Student: Which surface of this bacterial DUF2442 domain-containing protein does the antibody Fv cover?
Target: MKWDVINVKSIAPLALQVQFADGTVGKVIFESSHLTGVFEALKNPVTFNQFHIDNVAVAWPGDIDLAPDAMYAQIKSHGEWVLR
Starting design, numbered sequentially along each chain: VH: DVQLQESGPSLVKPSQTLSLTCSVTGDSKSNNPWSWIRKFPGNRLEYMGYVNYDGEANYNPSLKSRISITRDTSKNQYYLDLNSVTTEDTATYYCANNDLYYWGQGTLVTVSA VL: DIVLTQSPATLSVTPGNSVSLSCRASQSIDDHLHWYQQKSHESPRLLIKYSTKLFSGIPSRFRGRGRGTRFRLSINSVETEDFGMYFCQQAYTLPFTFGGGTKLEIK

Tutor: A largely helical patch running from the target's charged E40 and K43, past polar N44 and nonpolar P45 and V46, to N49 and Q50. Every structure and binding verdict here comes from computation, not experiment.

Student: Is VL Y92R + VL F96Y a downgrade?

Tutor: Yes, a predicted downgrade. In CDR-L3, F96 packs against target P45 and V46, while Y92 grazes P45. Added charge and a hydroxyl may suit that nonpolar spot poorly, but the variant has no reliable pose.

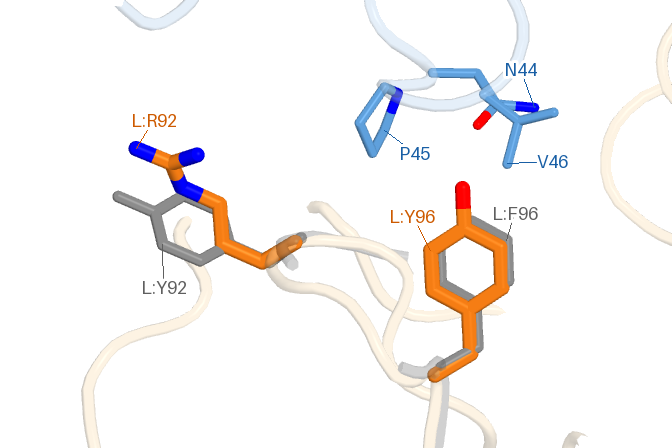
VL Y92R + VL F96Y on the earlier pose, with old side chains gray, new ones orange, and target N44, P45 and V46 blue. Each close-up shows one of several predicted models, with close polar atoms joined by dashes; a bond that most other predictions lack is treated as absent in the text.

Student: Does VH N98S + VL Y50M + VL F96Y bind better or worse?

Tutor: Worse, by prediction, with no clear placement. VH N98 in CDR-H3 loses the side chain that hydrogen-bonds to target T47, and VL Y50 in CDR-L2 loses its ring against K43. F96Y appears again, but never alone.

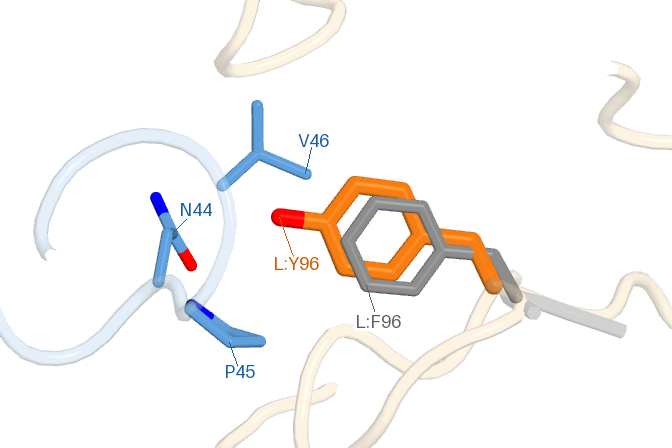
VL F96Y near target N44, P45 and V46.

Student: I only have budget for improvements. Does VH Y50V + VL Y50S qualify?

Tutor: It doesn't; predicted binding drops. VH Y50 in CDR-H2 packs on target V46 and hydrogen-bonds to N49, a double job valine cannot do. Serine also removes the ring beside K43. The pose is uncertain.

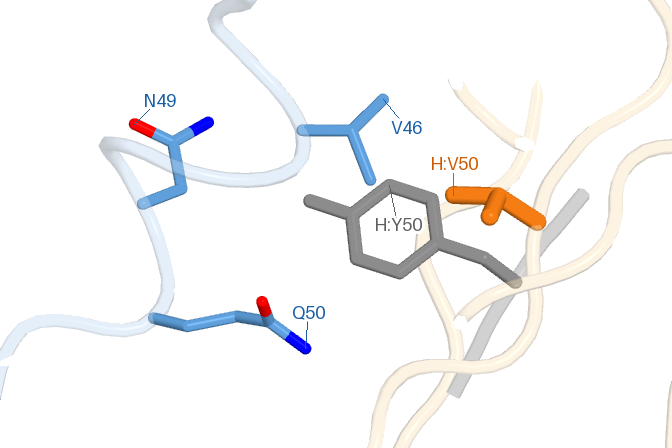
VH Y50V near target V46, N49 and Q50.

Student: Is VL A91Q + VL F96I a step down?

Tutor: No, a predicted upgrade, and the new running best. A91 only brushes target P45, whereas glutamine packs against N44 and hydrogen-bonds to it. I96 gives up the ring's packing and just skims V46, which also loses contact with VH N98 and VL L94. The new amide pairing may outweigh those losses.

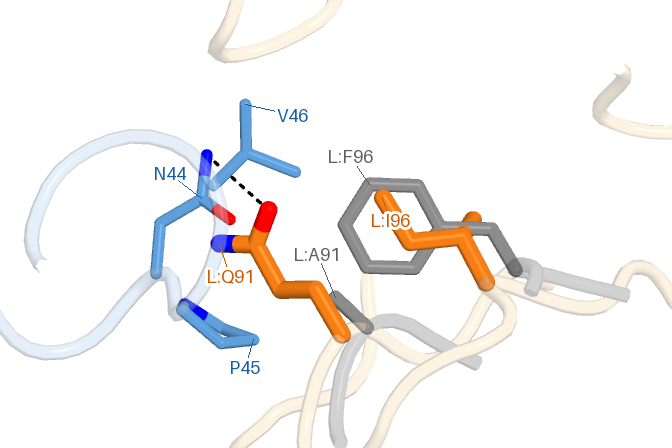
VL A91Q + VL F96I beside target N44, P45 and V46.

Student: Is VL Y50H better or worse than the running best?

Tutor: Worse, as modelled. The tyrosine lies against target E40 and K43, and histidine yields no dependable pose. This lone edit suggests that the larger ring covers those long side chains better.

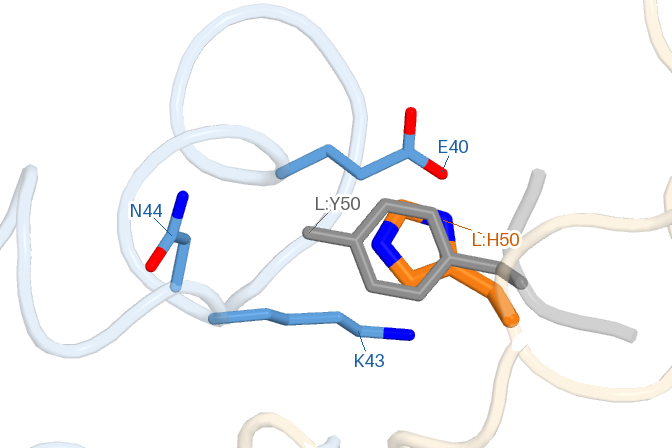
VL Y50H near target E40, K43 and N44.

Student: Does VH P33A + VH Y50D + VL D31N earn a place in my budget?

Tutor: It doesn't; predicted binding falls sharply, with no settled pose. VH P33 in CDR-H1 packs on target V46 and Q50, and alanine offers less surface. Aspartate replaces the ring beside V46 with a charge, and VL N31 cannot keep the salt bridge to K43.

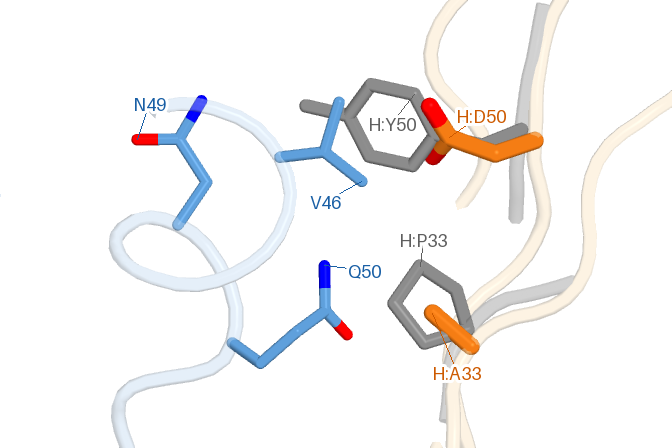
VH Y50D + VH P33A on the earlier pose, near target V46, N49 and Q50.

Student: Should VH Y50G + VH Y53S + VL K53R count as a downgrade?

Tutor: Yes, a large predicted one. Glycine removes the VH Y50 side chain, and serine drops the ring against target Q50 and H52. Arginine could in principle preserve the salt bridge to E40, but no trustworthy pose shows whether it does.

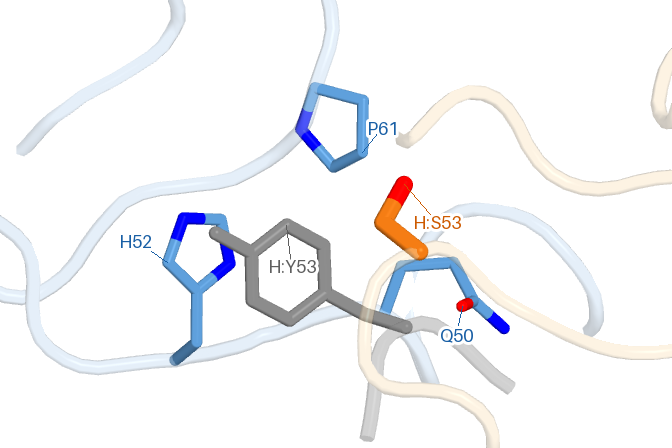
VH Y53S on the earlier pose, near target Q50, H52 and P61.

Student: Does VH Y50W + VH N52T + VL H32W help or hurt?

Tutor: It hurts badly, in the prediction. VH N52 hydrogen-bonds to target Q50, and VL H32 packs on K43. Threonine may fall short and the tryptophans may crowd the interface, though the placement is too uncertain to tell.

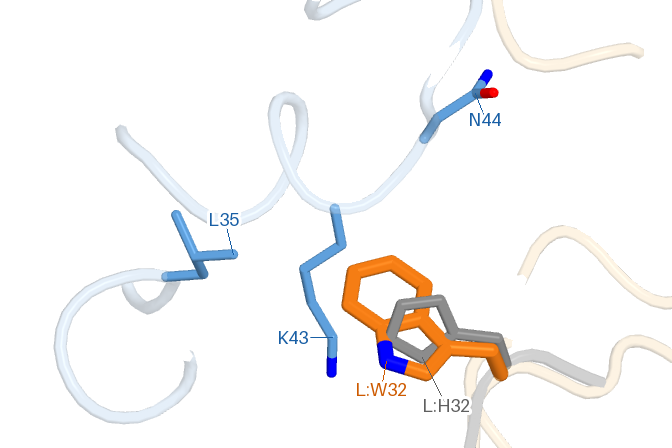
VL H32W on the earlier pose, near target L35, K43 and N44.

Student: Does VH N32K + VH Y53K qualify as an improvement?

Tutor: It doesn't; computed binding drops steeply. N32 grazes target P61, while Y53 packs on Q50 and H52 and makes a backbone hydrogen bond with Q50. Without a credible pose, I cannot blame either lysine individually.

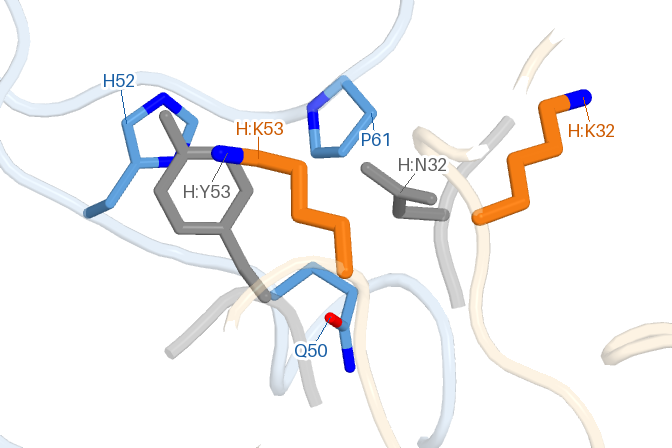
VH Y53K + VH N32K near target Q50, H52 and P61.

Student: Is VH P33I a downgrade?

Tutor: No, a predicted upgrade that becomes the running best. Isoleucine keeps proline's packing on target Q50, though not on V46. VH N31 gains a hydrogen bond to the G62 backbone and VH Y53 reaches P61, so the benefit may come from the loops resettling.

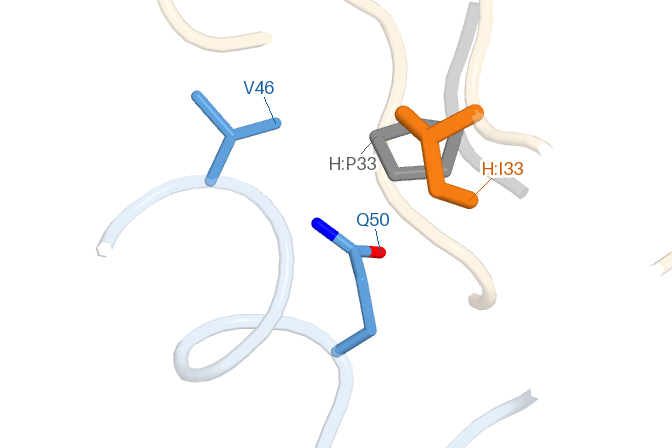
VH P33I beside target V46 and Q50.

Student: Better or worse with VH Y53K + VL T52S + VL T93W?

Tutor: Better, by prediction, and all three carry forward. VL T93 has no steady contact, but tryptophan packs on target A12 and P13, plausibly covering fresh nonpolar surface. VL position 52 stays out of contact, VH K53 gives up the tyrosine's contacts, and the G62 bond goes. New hydrogen bonds join VH Y50 to Q50 and VL D30 to S32. Evidently VH Y53 is dispensable here.

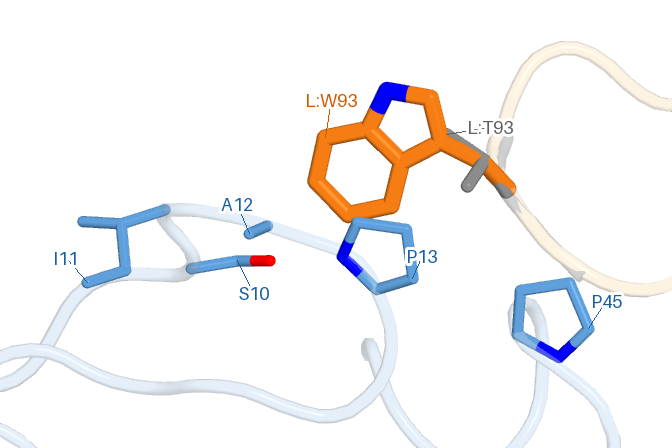
VL T93W by target A12, P13 and P45, with the old binder laid onto the new pose.

Student: Is VH N58D + VH N98L worth my budget?

Tutor: It isn't; predicted binding plunges. Position 58 just brushes target N49 either way. N98 hydrogen-bonds to N44 and T47 and now packs on V46 again, whereas leucine merely grazes N44, making that the likelier cause.

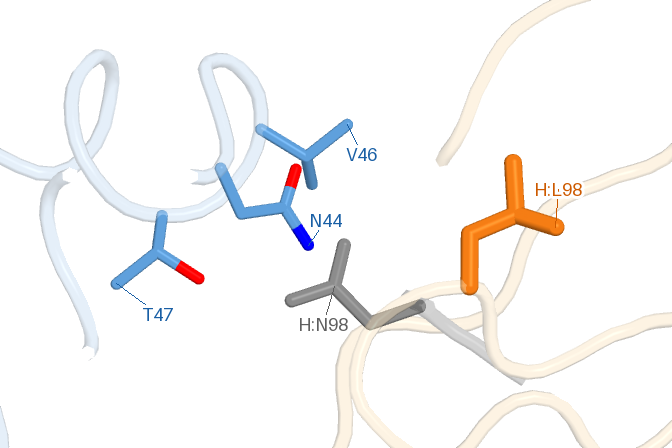
VH N98L beside target N44, V46 and T47.

Student: Is VH Y50I + VL D30Y + VL Y92I a step backward?

Tutor: Yes, a big one computationally, and the pose is unresolved. Isoleucine cannot make VH Y50's hydrogen bonds to target N49 and Q50. The VL edits replace the aspartate bonded to S32 and the ring resting on P13.

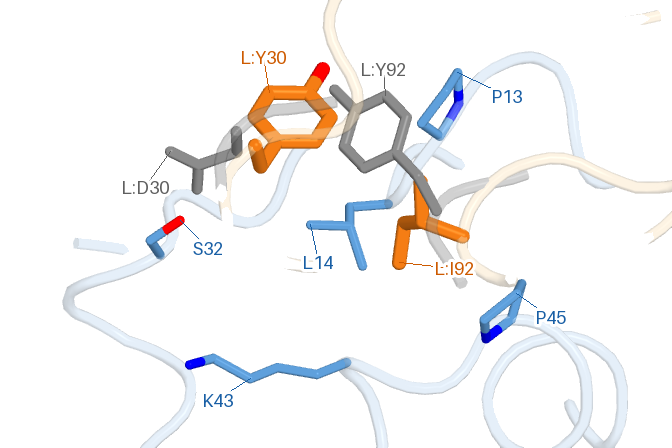
VL D30Y + VL Y92I on the earlier pose, near target P13, S32 and P45.

Student: Does VH N31D bind better or worse?

Tutor: Neither; predicted binding looks about equal, so the running best stays. By now this position has no steady target contact with either side chain, which may be why the charge matters little.

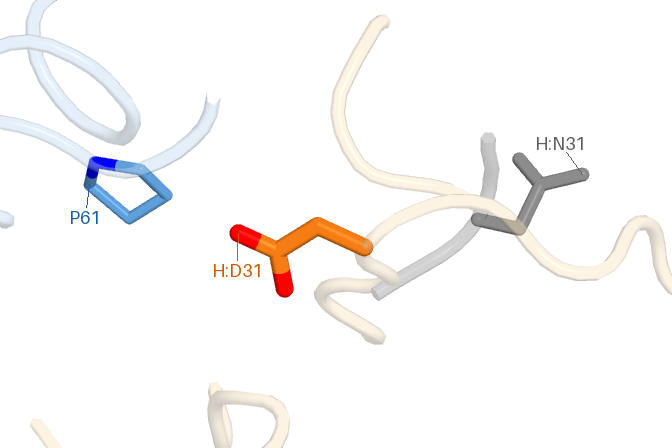
VH N31D near target P61, with the old binder laid onto the new pose.

Student: Does VH I33V + VH N98K make the cut?

Tutor: It doesn't; modelled binding falls far, with no convincing pose. I33 now packs on both target V46 and Q50, and valine shortens it. Lysine may fit poorly where N98 sits among N44, V46 and T47.

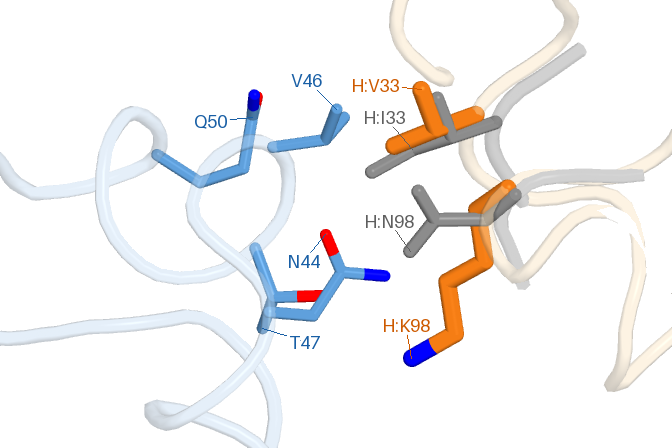
VH N98K + VH I33V on the earlier pose, near target N44, V46, T47 and Q50.

Student: Would you call VH I33M a downgrade?

Tutor: Yes, a severe predicted one. Methionine still packs on target V46 and Q50, and VH N98's bond to N44 just shifts to a backbone one. The contacts don't explain the drop; perhaps isoleucine's branched shape fits better.

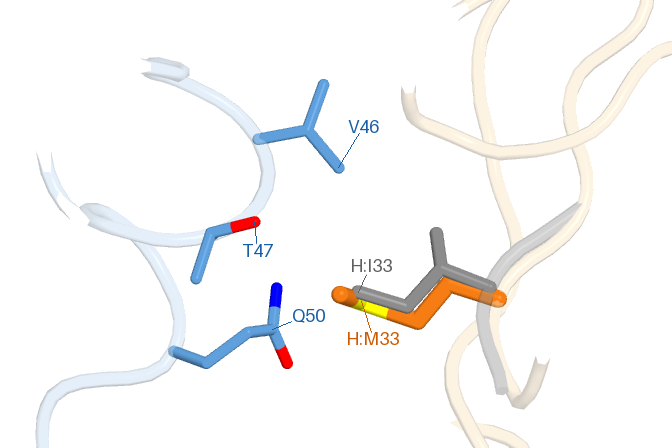
VH I33M beside target V46, T47 and Q50.

Student: Is VH N98P + VL I96L better or worse?

Tutor: Better, as computed, and it becomes the running best. Proline loses the hydrogen bond to target T47 but packs on V46 and has a backbone hydrogen bond with N44. VL L96 lightly touches P45 as well as V46, while VL Q91 stops packing on P45. Proline may steady CDR-H3, though neither edit is isolated.

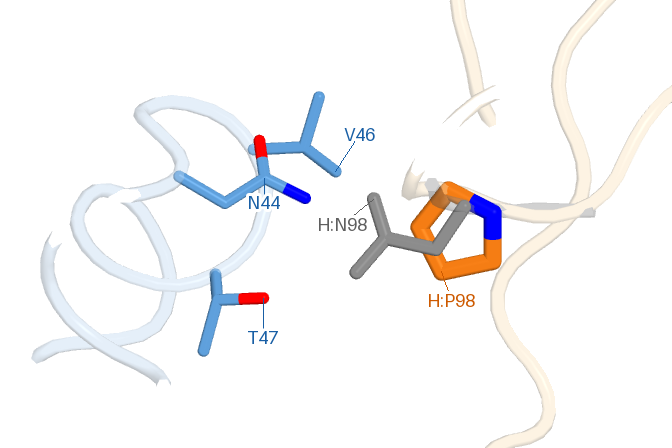
VH N98P beside target N44, V46 and T47.

Student: Does VH P98L + VL Y92D + VL L96I qualify for my budget?

Tutor: It doesn't; predicted binding drops heavily, leaving no firm pose. Leucine displaces proline beside target N44 and V46, aspartate replaces the ring on P13 with a charge, and VL position 96 reverts. Both variants with VH L98 fare badly, although each has other edits.

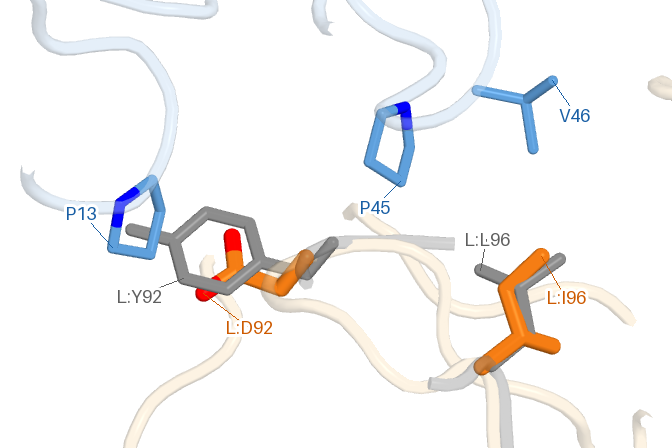
VL Y92D + VL L96I on the earlier pose, near target P13, P45 and V46.

Student: Which design is best overall?

Tutor: The one carrying VH P33I + VH Y53K + VH N98P + VL T52S + VL A91Q + VL T93W + VL F96L. It is predicted to bind far better than the start, with moderate confidence in its interface.
Final design: VH: DVQLQESGPSLVKPSQTLSLTCSVTGDSKSNNIWSWIRKFPGNRLEYMGYVNKDGEANYNPSLKSRISITRDTSKNQYYLDLNSVTTEDTATYYCANPDLYYWGQGTLVTVSA VL: DIVLTQSPATLSVTPGNSVSLSCRASQSIDDHLHWYQQKSHESPRLLIKYSSKLFSGIPSRFRGRGRGTRFRLSINSVETEDFGMYFCQQQYWLPLTFGGGTKLEIK

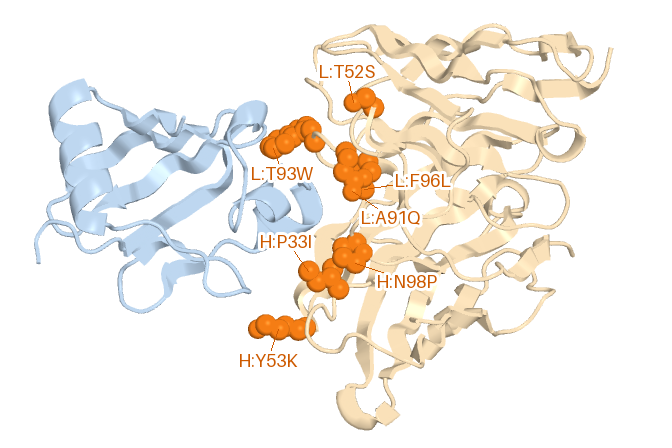
The final complex, target pale blue and binder pale orange, with side chains that differ from the start as orange spheres.

Student: What does this target want from a binder?

Tutor: The predictions favor nonpolar packing combined with well-placed polar partners. Target V46 is covered by VH I33, P98 and Y50, whose hydroxyl can also bond to N49 and Q50. N44 takes hydrogen bonds from VL Q91, VH D99 and a backbone link with VH P98, while VH N52 bonds to Q50. K43 pairs with acidic VL D31 and the rings of VL H32 and Y50, and E40 with basic VL K53. Aromatic VL Y92 and W93 cover P13, and VL L94 covers P45.

They disfavor methionine at VH 33 and histidine at VL 50. With less certainty, since these edits come in combinations, avoid replacing VH Y50 or VL Y92, tyrosine at VL 96, and leucine or lysine at VH 98.